Engineer: The target is the nucleoid-associated protein YbaB from Streptosporangiaceae, and the site is a largely helical surface rich in leucine and methionine.

Its sequence is MEEHELLGLAERLPEALAEMEAAVEAWSGRRFHGTADEGRVVATVDALGSLLDLEIHVLSRRRLDGASLGEAVVAAVGAAEEAAARAKDEMMHGLRLGSLPSLGELLGGARRDFERRSGFPA

The starting minibinder is MSLEEFIEVMRRFHRIAKRIRRVLEERGGGEDVDREDDRALRRLARIAVIIFPDSDVDVDEIVEFIKSQ

Folding the sequences together gives this model.
């Protein structure tokens, strides 16, 4: 790699890092909701899928037996967790494999395909 | 994407920093590049810990692993 190409890369690396940090930070602050029983049971999870809140409308408590209420809770939580998992996948795809493949091209097209080896899905 | 794949990205970054250090060594600035490399590796390692919470590794472990390669 020629010196001017290497120094040009040094200028772009801080920008790529800042972009990645911004994407991760934006994702990490997100909350995800899942519902069941026609919206009367609502679960909220954080970006990693950990349960933060569970809201059960009084009508669900009055109209569902214990087994059905339990199934509604499981369904609401599962939906919230799946939404969080999709958002994480989208964030990881949106992390700059475009920027990182561009960096890989600048590095002379590493034979181990930097794109696939970087761990950012294509 | 796995933690191992993310670490490979970090390893590539570190190699680039070492090349930059070599270019700048005769001009004065190699120590500044080393500090910036360490800081960048720690920022990347923090991202990795956030993305892969089940990995049971910390920032220091990841950075030292990269530097030992």
């Amino acid at each position: 790699m020629e010196e001017h190409e290497l120094l040009g890369l040094a200028e772009r690396l801080p920008e790529a890092l800042a972009e990645m940090e911004a994407a991760v930070e934006a994702w990490s602050g997100r909350r995800f909701h899942g519902t069941a029983d026609e919206g009367r049971v609502v679960a909220t999870v954080d970006a990693l899928g950990s349960l933060l809140d569970l809201e059960i409308h009084v009508l669900s408590r009055r109209r569902l037996d214990g087994a059905s209420l339990g199934e509604a809770v499981v369904a609401a939580v599962g939906a919230a967790e799946e939404a969080a998992a999709r958002a994480k996948d989208e964030m990881m795809h949106g992390l700059r494999l475009g920027s990182l493949p561009s960096l890989g091209e600048l590095l002379g097209g590493a034979r181990r395909d930097f794109e696939r080896r970087s761990g950012f899905p294509a | 994407m796995s933690l191992e794949e993310f670490i490979e990205v970090m390893r590539r970054f570190h190699r680039i920093a070492k090349r930059i250090r070599r270019v700048l060594e005769e001009r004065g600035g190699g120590e500044d590049v080393d500090r910036e490399d360490d800081r960048a590796l720690r920022r990347l390692a923090r991202i990795a810990v956030i993305i892969f919470p089940d990995s049971d590794v910390d920032v220091d472990e990841i950075v030292e692993f990269i530097k030992s390669q």

Analyst: Every structure here is modelled, and every verdict on binding is computed from that model rather than measured.

Engineer: Mutations always refer to the binder, and each design builds on the incumbent, the best so far. What does A40F do in helix 2, where alanine only grazes target L17?

Analyst: It is predicted to improve binding greatly and becomes the incumbent. Phenylalanine settles against target L17 and the binder shifts, with helix 1 gaining target A16 and L95. The ring probably fills hydrophobic space that alanine leaves empty.

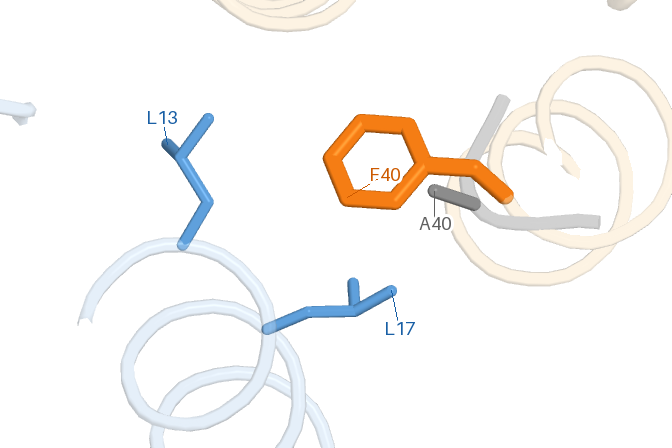
A40F beside target L13 and L17, with the old side chain gray, the new one orange and target residues blue. Dashes in these pictures mark polar contacts in a single prediction; only those that persist from model to model count as bonds in the text.

Engineer: And R19I+R43H? Binder R19 rests on target L6, while R43 touches target L17 and forms a salt bridge with E21.

Analyst: The calculation strongly disfavors it and finds no reliable pose. Shorter, mostly neutral histidine probably loses the salt bridge, though either mutation could contribute.

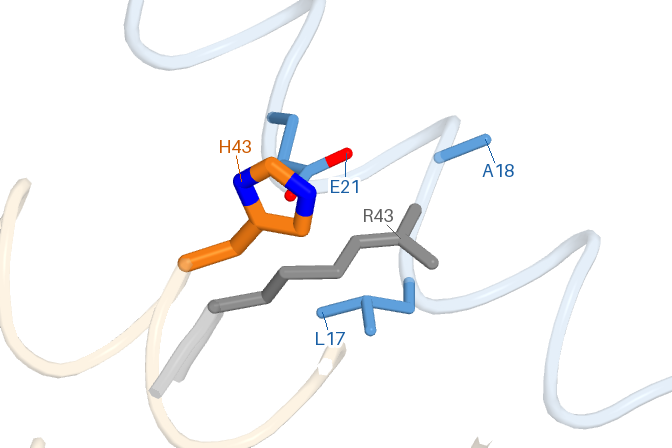
R43H laid onto the earlier pose, near target L17, A18 and E21.

Engineer: What about L44A alone? That leucine lies against target L17.

Analyst: A large predicted loss, leaving the binder's placement uncertain. Alanine is probably too small to maintain the hydrophobic packing there.

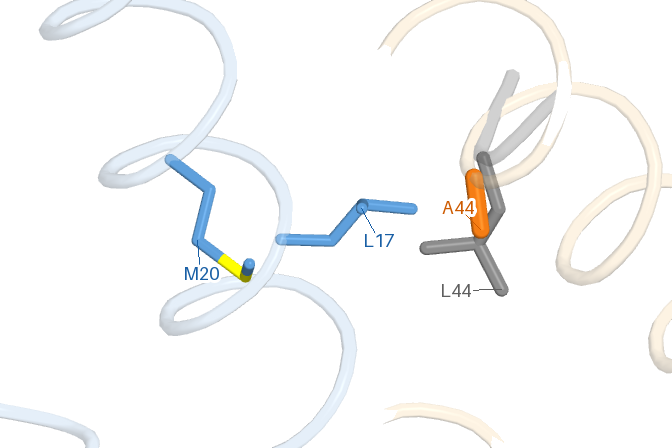
L44A with target L17 and M20.

Engineer: How does R19G+L24Y+R27K+I51V fare? Binder R19 meets target L6, L24 meets target L7, and R27 pairs with target E3. Binder I51 touches target V24, M91 and M92, with a backbone hydrogen bond to K88.

Analyst: It is predicted to impair binding. Tyrosine and valine keep the old partners, but glycine loses target L6, and lysine touches target E3 without a salt bridge. Those losses may explain it.

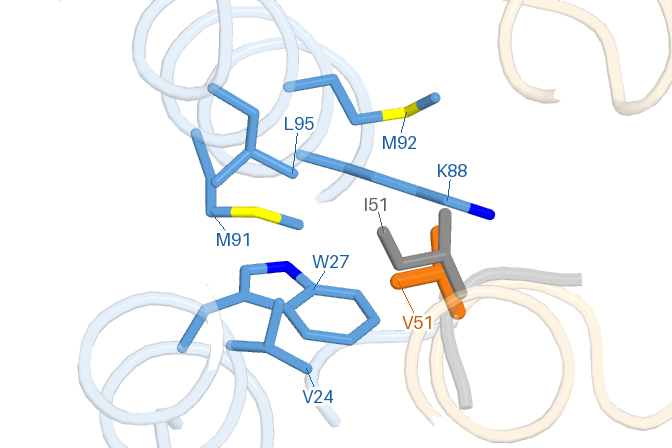
I51V among target V24, W27, K88, M91, M92 and L95.

Engineer: Consider I16L+V23A+G29L+I50T. Binder I16 brushes target L9 and L13, V23 touches target E3, G29 has no steady partner, and I50 meets target V24.

Analyst: This is predicted to stabilize the complex and becomes the incumbent. Binder L16 reaches target L107, A23 meets target L6, loop residue L29 covers target E3 and L7, and T50 keeps target V24. Broader hydrophobic coverage may outweigh the loss of binder R27's salt bridge, but no single mutation can take the credit.

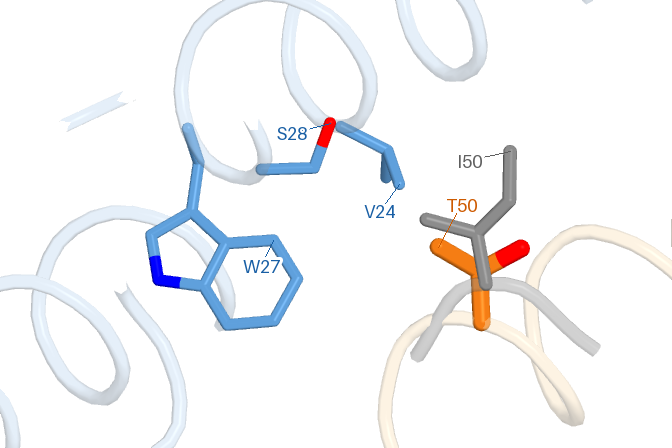
I50T near target V24, W27 and S28.

Engineer: What of R19I+A23S+R43M+F52N? In order, the old residues touch target F114, L6, both L17 and E21, and M92.

Analyst: It is heavily disfavored by the calculation, and no dependable pose emerges. Methionine cannot form a salt bridge with target E21, and serine and asparagine plausibly suit the greasy surface poorly.

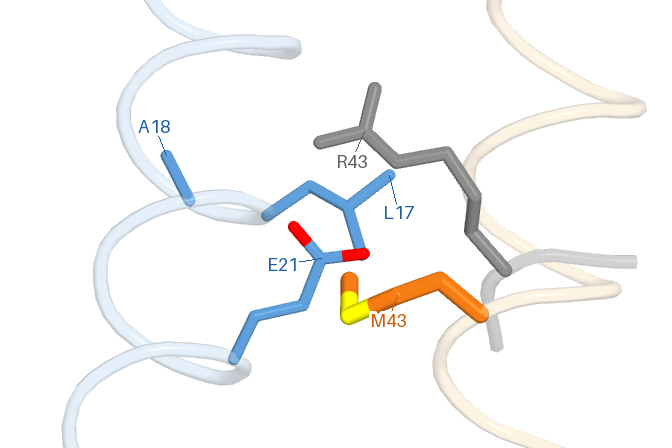
R43M laid onto the earlier pose, beside target L17, A18 and E21.

Engineer: And A23E+F40W? The alanine touches target L6, the phenylalanine target L13 and L17.

Analyst: Predicted binding is essentially unchanged, so the incumbent stays. Both keep their partners and tryptophan adds target P14, but binder A17 loses target L13 and binder L29 loses target L7. The changes may cancel.

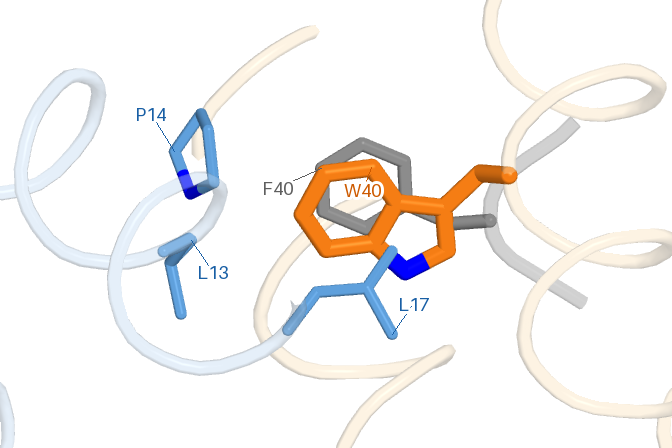
F40W with target L13, P14 and L17.

Engineer: What does R43Y do alone, replacing the arginine that touches target L17 and pairs with E21?

Analyst: It is predicted to destabilize the complex severely. Tyrosine touches both and hydrogen-bonds to target E21, but neighboring helix 2 contacts loosen. A neutral hydrogen bond seems a poor substitute for the charge pair.

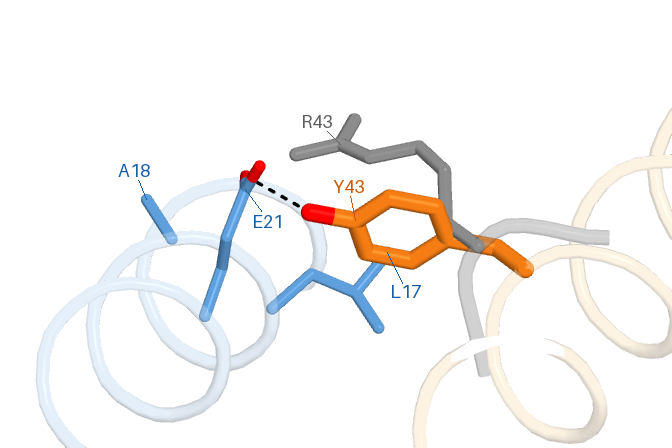
R43Y beside target L17, A18 and E21.

Engineer: How about L44W+F52Q, where leucine meets target L17 and phenylalanine meets target M92?

Analyst: The predicted loss is large. Tryptophan reaches target L17 and M20, while glutamine leaves target M92 and only skims K88. Lost aromatic packing, crowding by tryptophan, or both could be responsible.

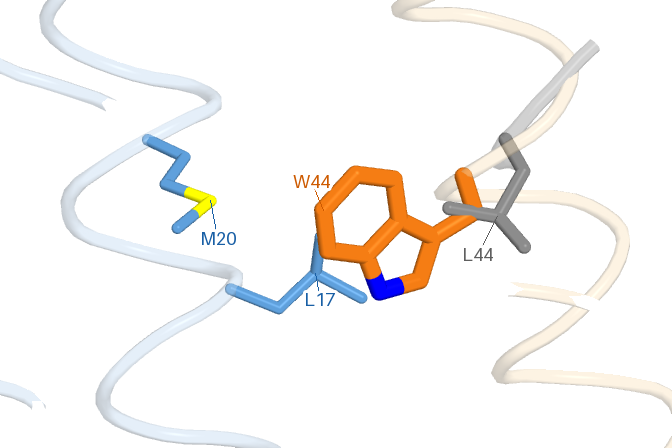
L44W with target L17 and M20.

Engineer: Take M1T+F13L+R43W+F52D. Binder M1 touches target M92 and R96, and F13 sits among target L13, L17, M20, L97 and L103. Binder R43 holds target L17 and E21, and F52 meets target M92.

Analyst: It is predicted to impair binding sharply, with no trustworthy pose. Removing the salt bridge, shrinking a central side chain and putting charge against methionine are all plausible causes.

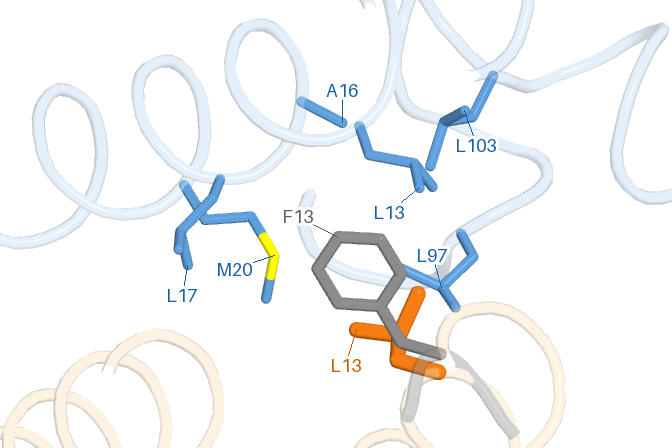
F13L laid onto the earlier pose, among target L13, A16, L17, M20, L97 and L103.

Engineer: And M1P+L24Y+E26R+F40H? Methionine touches target M92 and R96, leucine target L6 and L7, and phenylalanine target L13 and L17. The glutamate has no steady partner.

Analyst: The calculation strongly disfavors it. The pose moves, proline loses target R96, tyrosine loses target L6, and arginine stays unengaged. Histidine keeps the old partners, though its polar ring may suit those leucines less well.

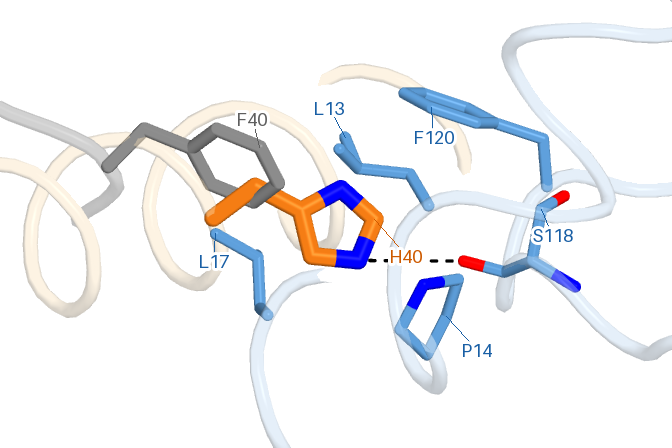
F40H near target L13, P14, L17, S118 and F120.

Engineer: What happens with F13Y, at the ring surrounded by target L13, L17, M20, L97 and L103?

Analyst: A predicted loss. Tyrosine retains only target M20 and L103, suggesting that this hydrophobic pocket accommodates a hydroxyl poorly.

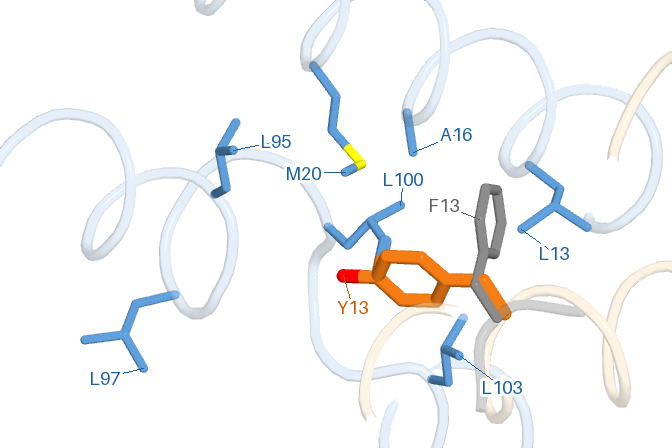
F13Y among target L13, A16, M20, L95, L97, L100 and L103.

Engineer: How does R12M+L24D+R27L+L29A compare? Binder R12 grazes target L97, L24 touches target L6 and L7, R27 meets target L6, and L29 covers target E3 and L7.

Analyst: It is predicted to destabilize the complex. Binder M12 and L27 merely brush target L107 and E3 respectively, while binder D24 and A29 disengage. The likely cost is lost packing near the target's N-terminus.

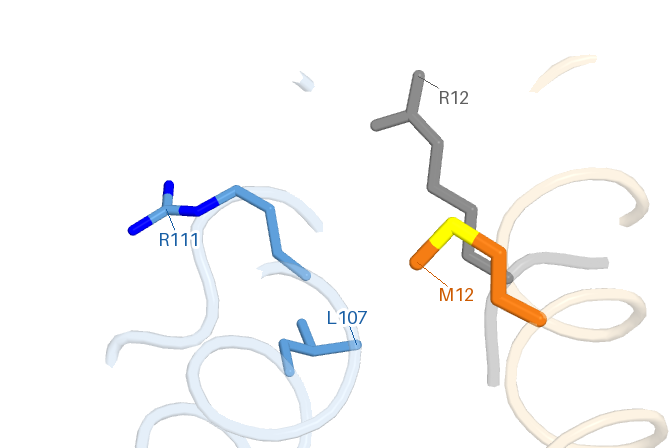
R12M with target L107 and R111.

Engineer: And L44I, at the leucine against target L17?

Analyst: The calculation finds little difference, and the incumbent remains. Isoleucine touches target L17 only lightly, and binder L16 loses target L107. Unlike alanine, isoleucine may preserve enough hydrophobic bulk.

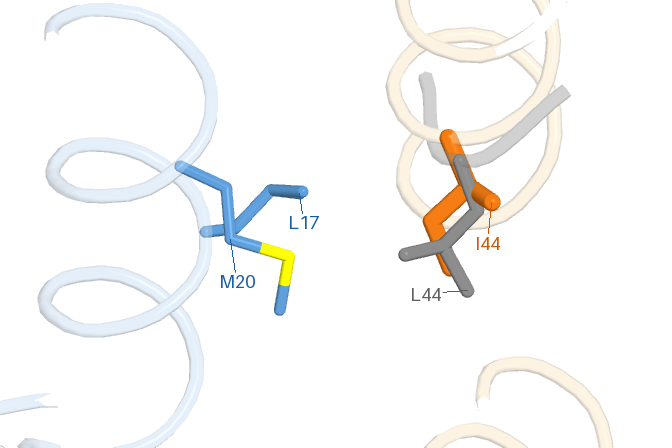
L44I beside target L17 and M20.

Engineer: What about M1P+L24Y+F40Y+L44F? Binder M1 meets target M92 and R96, L24 target L6 and L7, F40 target L13 and L17, and L44 target L17.

Analyst: It brings a large predicted loss. Proline gives up target R96, binder Y24 trades target L6 for A10, and binder Y40 and F44 touch only target L17. Several helix 1 contacts also vanish, perhaps because the added bulk disturbs the fit.

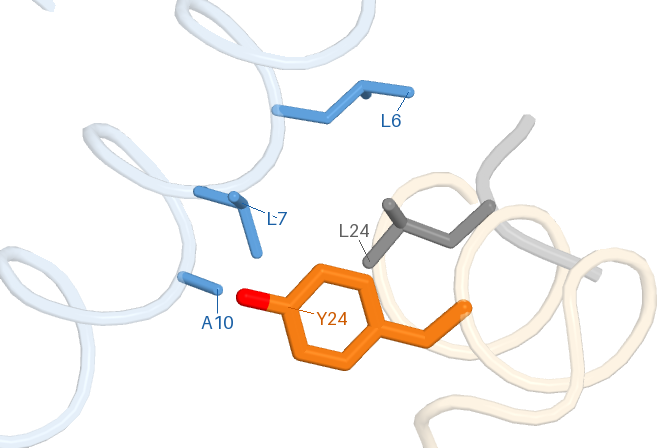
L24Y near target L6, L7 and A10.

Engineer: And A48I+F65M, in helices 2 and 3? Neither old residue steadily touches the target.

Analyst: A predicted gain, making this the incumbent. Neither new residue holds a target contact either, but binder M1 gains target H93 and a backbone hydrogen bond to D89. Binder V9 reaches target R96, while F40 loses target L13. Repacking within the binder might be responsible, though the contacts do not establish that.

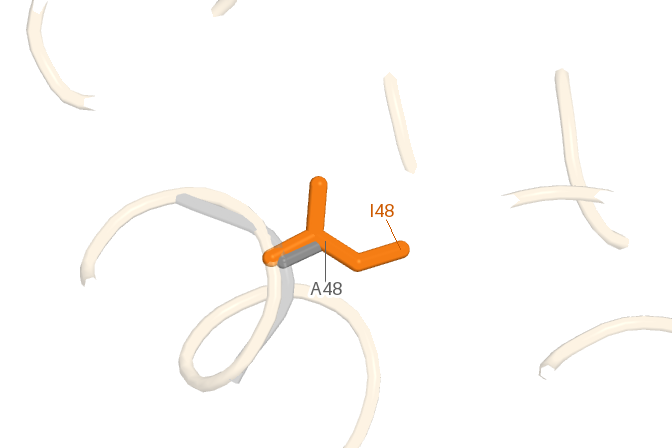
A48I, with no target residue close enough to be drawn.

Engineer: How about M1P+F6V+A17L+Q69S? Methionine holds target D89, M92 and H93, phenylalanine target M92 and L95, and alanine target L13. The glutamine has no lasting contact.

Analyst: It is predicted to impair binding. Leucine keeps target L13 and serine stays free. Proline, lacking a typical backbone donor, loses the hydrogen bond to target D89, and valine only skims target M92. Both losses probably matter.

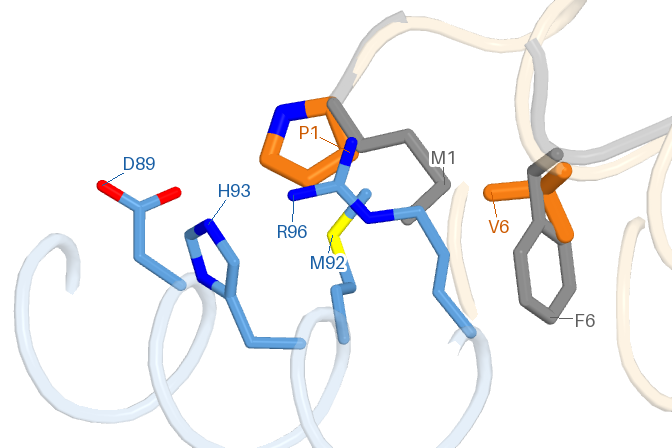
M1P+F6V with the old binder laid onto the new pose, near target D89, M92, H93 and R96.

Engineer: Consider L16I+A17I+L24R+L44R. The first three old residues touch target L107, L13 and L6 respectively, and binder L44 now grazes target L17 and M20.

Analyst: It is strongly disfavored by the calculation, with no reliable placement. The arginines probably bring charge into places better suited to hydrophobic side chains.

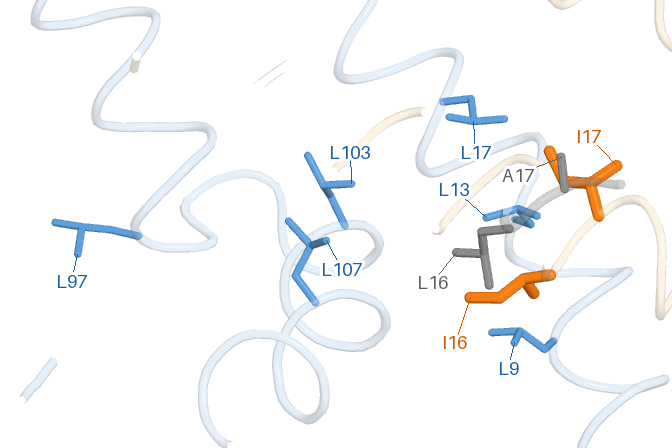
L16I+A17I among target L9, L13, L17, L97, L103 and L107.

Engineer: And M1P+A17L+V33A+T50V? Methionine holds target D89, M92 and H93, alanine touches target L13, valine has no steady partner, and threonine meets target V24.

Analyst: It is predicted to destabilize the complex greatly. Proline adds target L107 but loses the hydrogen bond, and contacts at the other mutated positions are unchanged. The binder shifts and its F13 loses target A16 and M20, which may be the real cost.

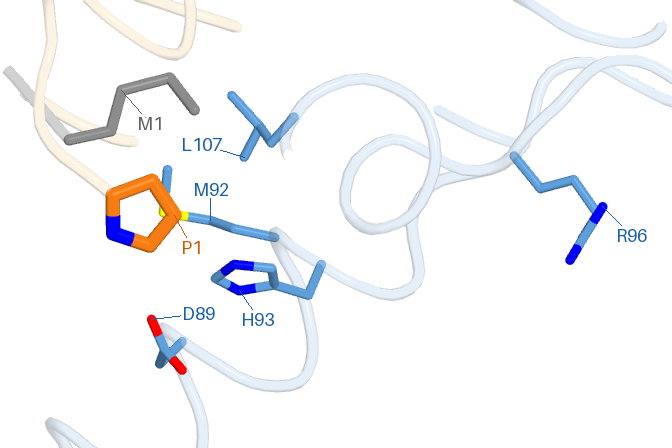
M1P near target D89, M92, H93, R96 and L107.

Engineer: Which design comes out best overall?

Analyst: The one carrying A40F, then I16L+V23A+G29L+I50T, then A48I+F65M, a large predicted gain over the start.

Its sequence is MSLEEFIEVMRRFHRLAKRIRRALEERGLGEDVDREDDRFLRRLARIIVTIFPDSDVDVDEIVEMIKSQ

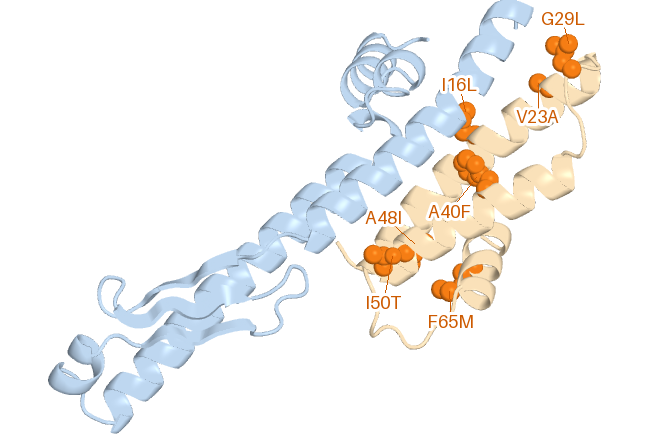
The whole final complex, with the target pale blue, the binder pale orange and side chains that differ from the start as orange spheres.

Engineer: So what does this target want from a binder?

Analyst: The predictions favor a broad hydrophobic face with a well-placed positive charge. At its center, binder F13 fills the pocket around target L13, M20 and L103, and phenylalanine or tryptophan at position 40 covers target L17. Position 44 suits leucine or isoleucine, and binder R43 pairs with target E21.

At the edges, where the evidence comes from combined mutations, they favor binder M1, F6 and F52 around target M92, and leucines at 16, 24 and 29 against target L107, L6 and L7. They disfavor a hydroxyl on the ring at 13, alanine at 44 and replacing binder R43. Less certainly, they also argue against proline at 1, polar residues at 52, and charged or aromatic ones at 24 and 44.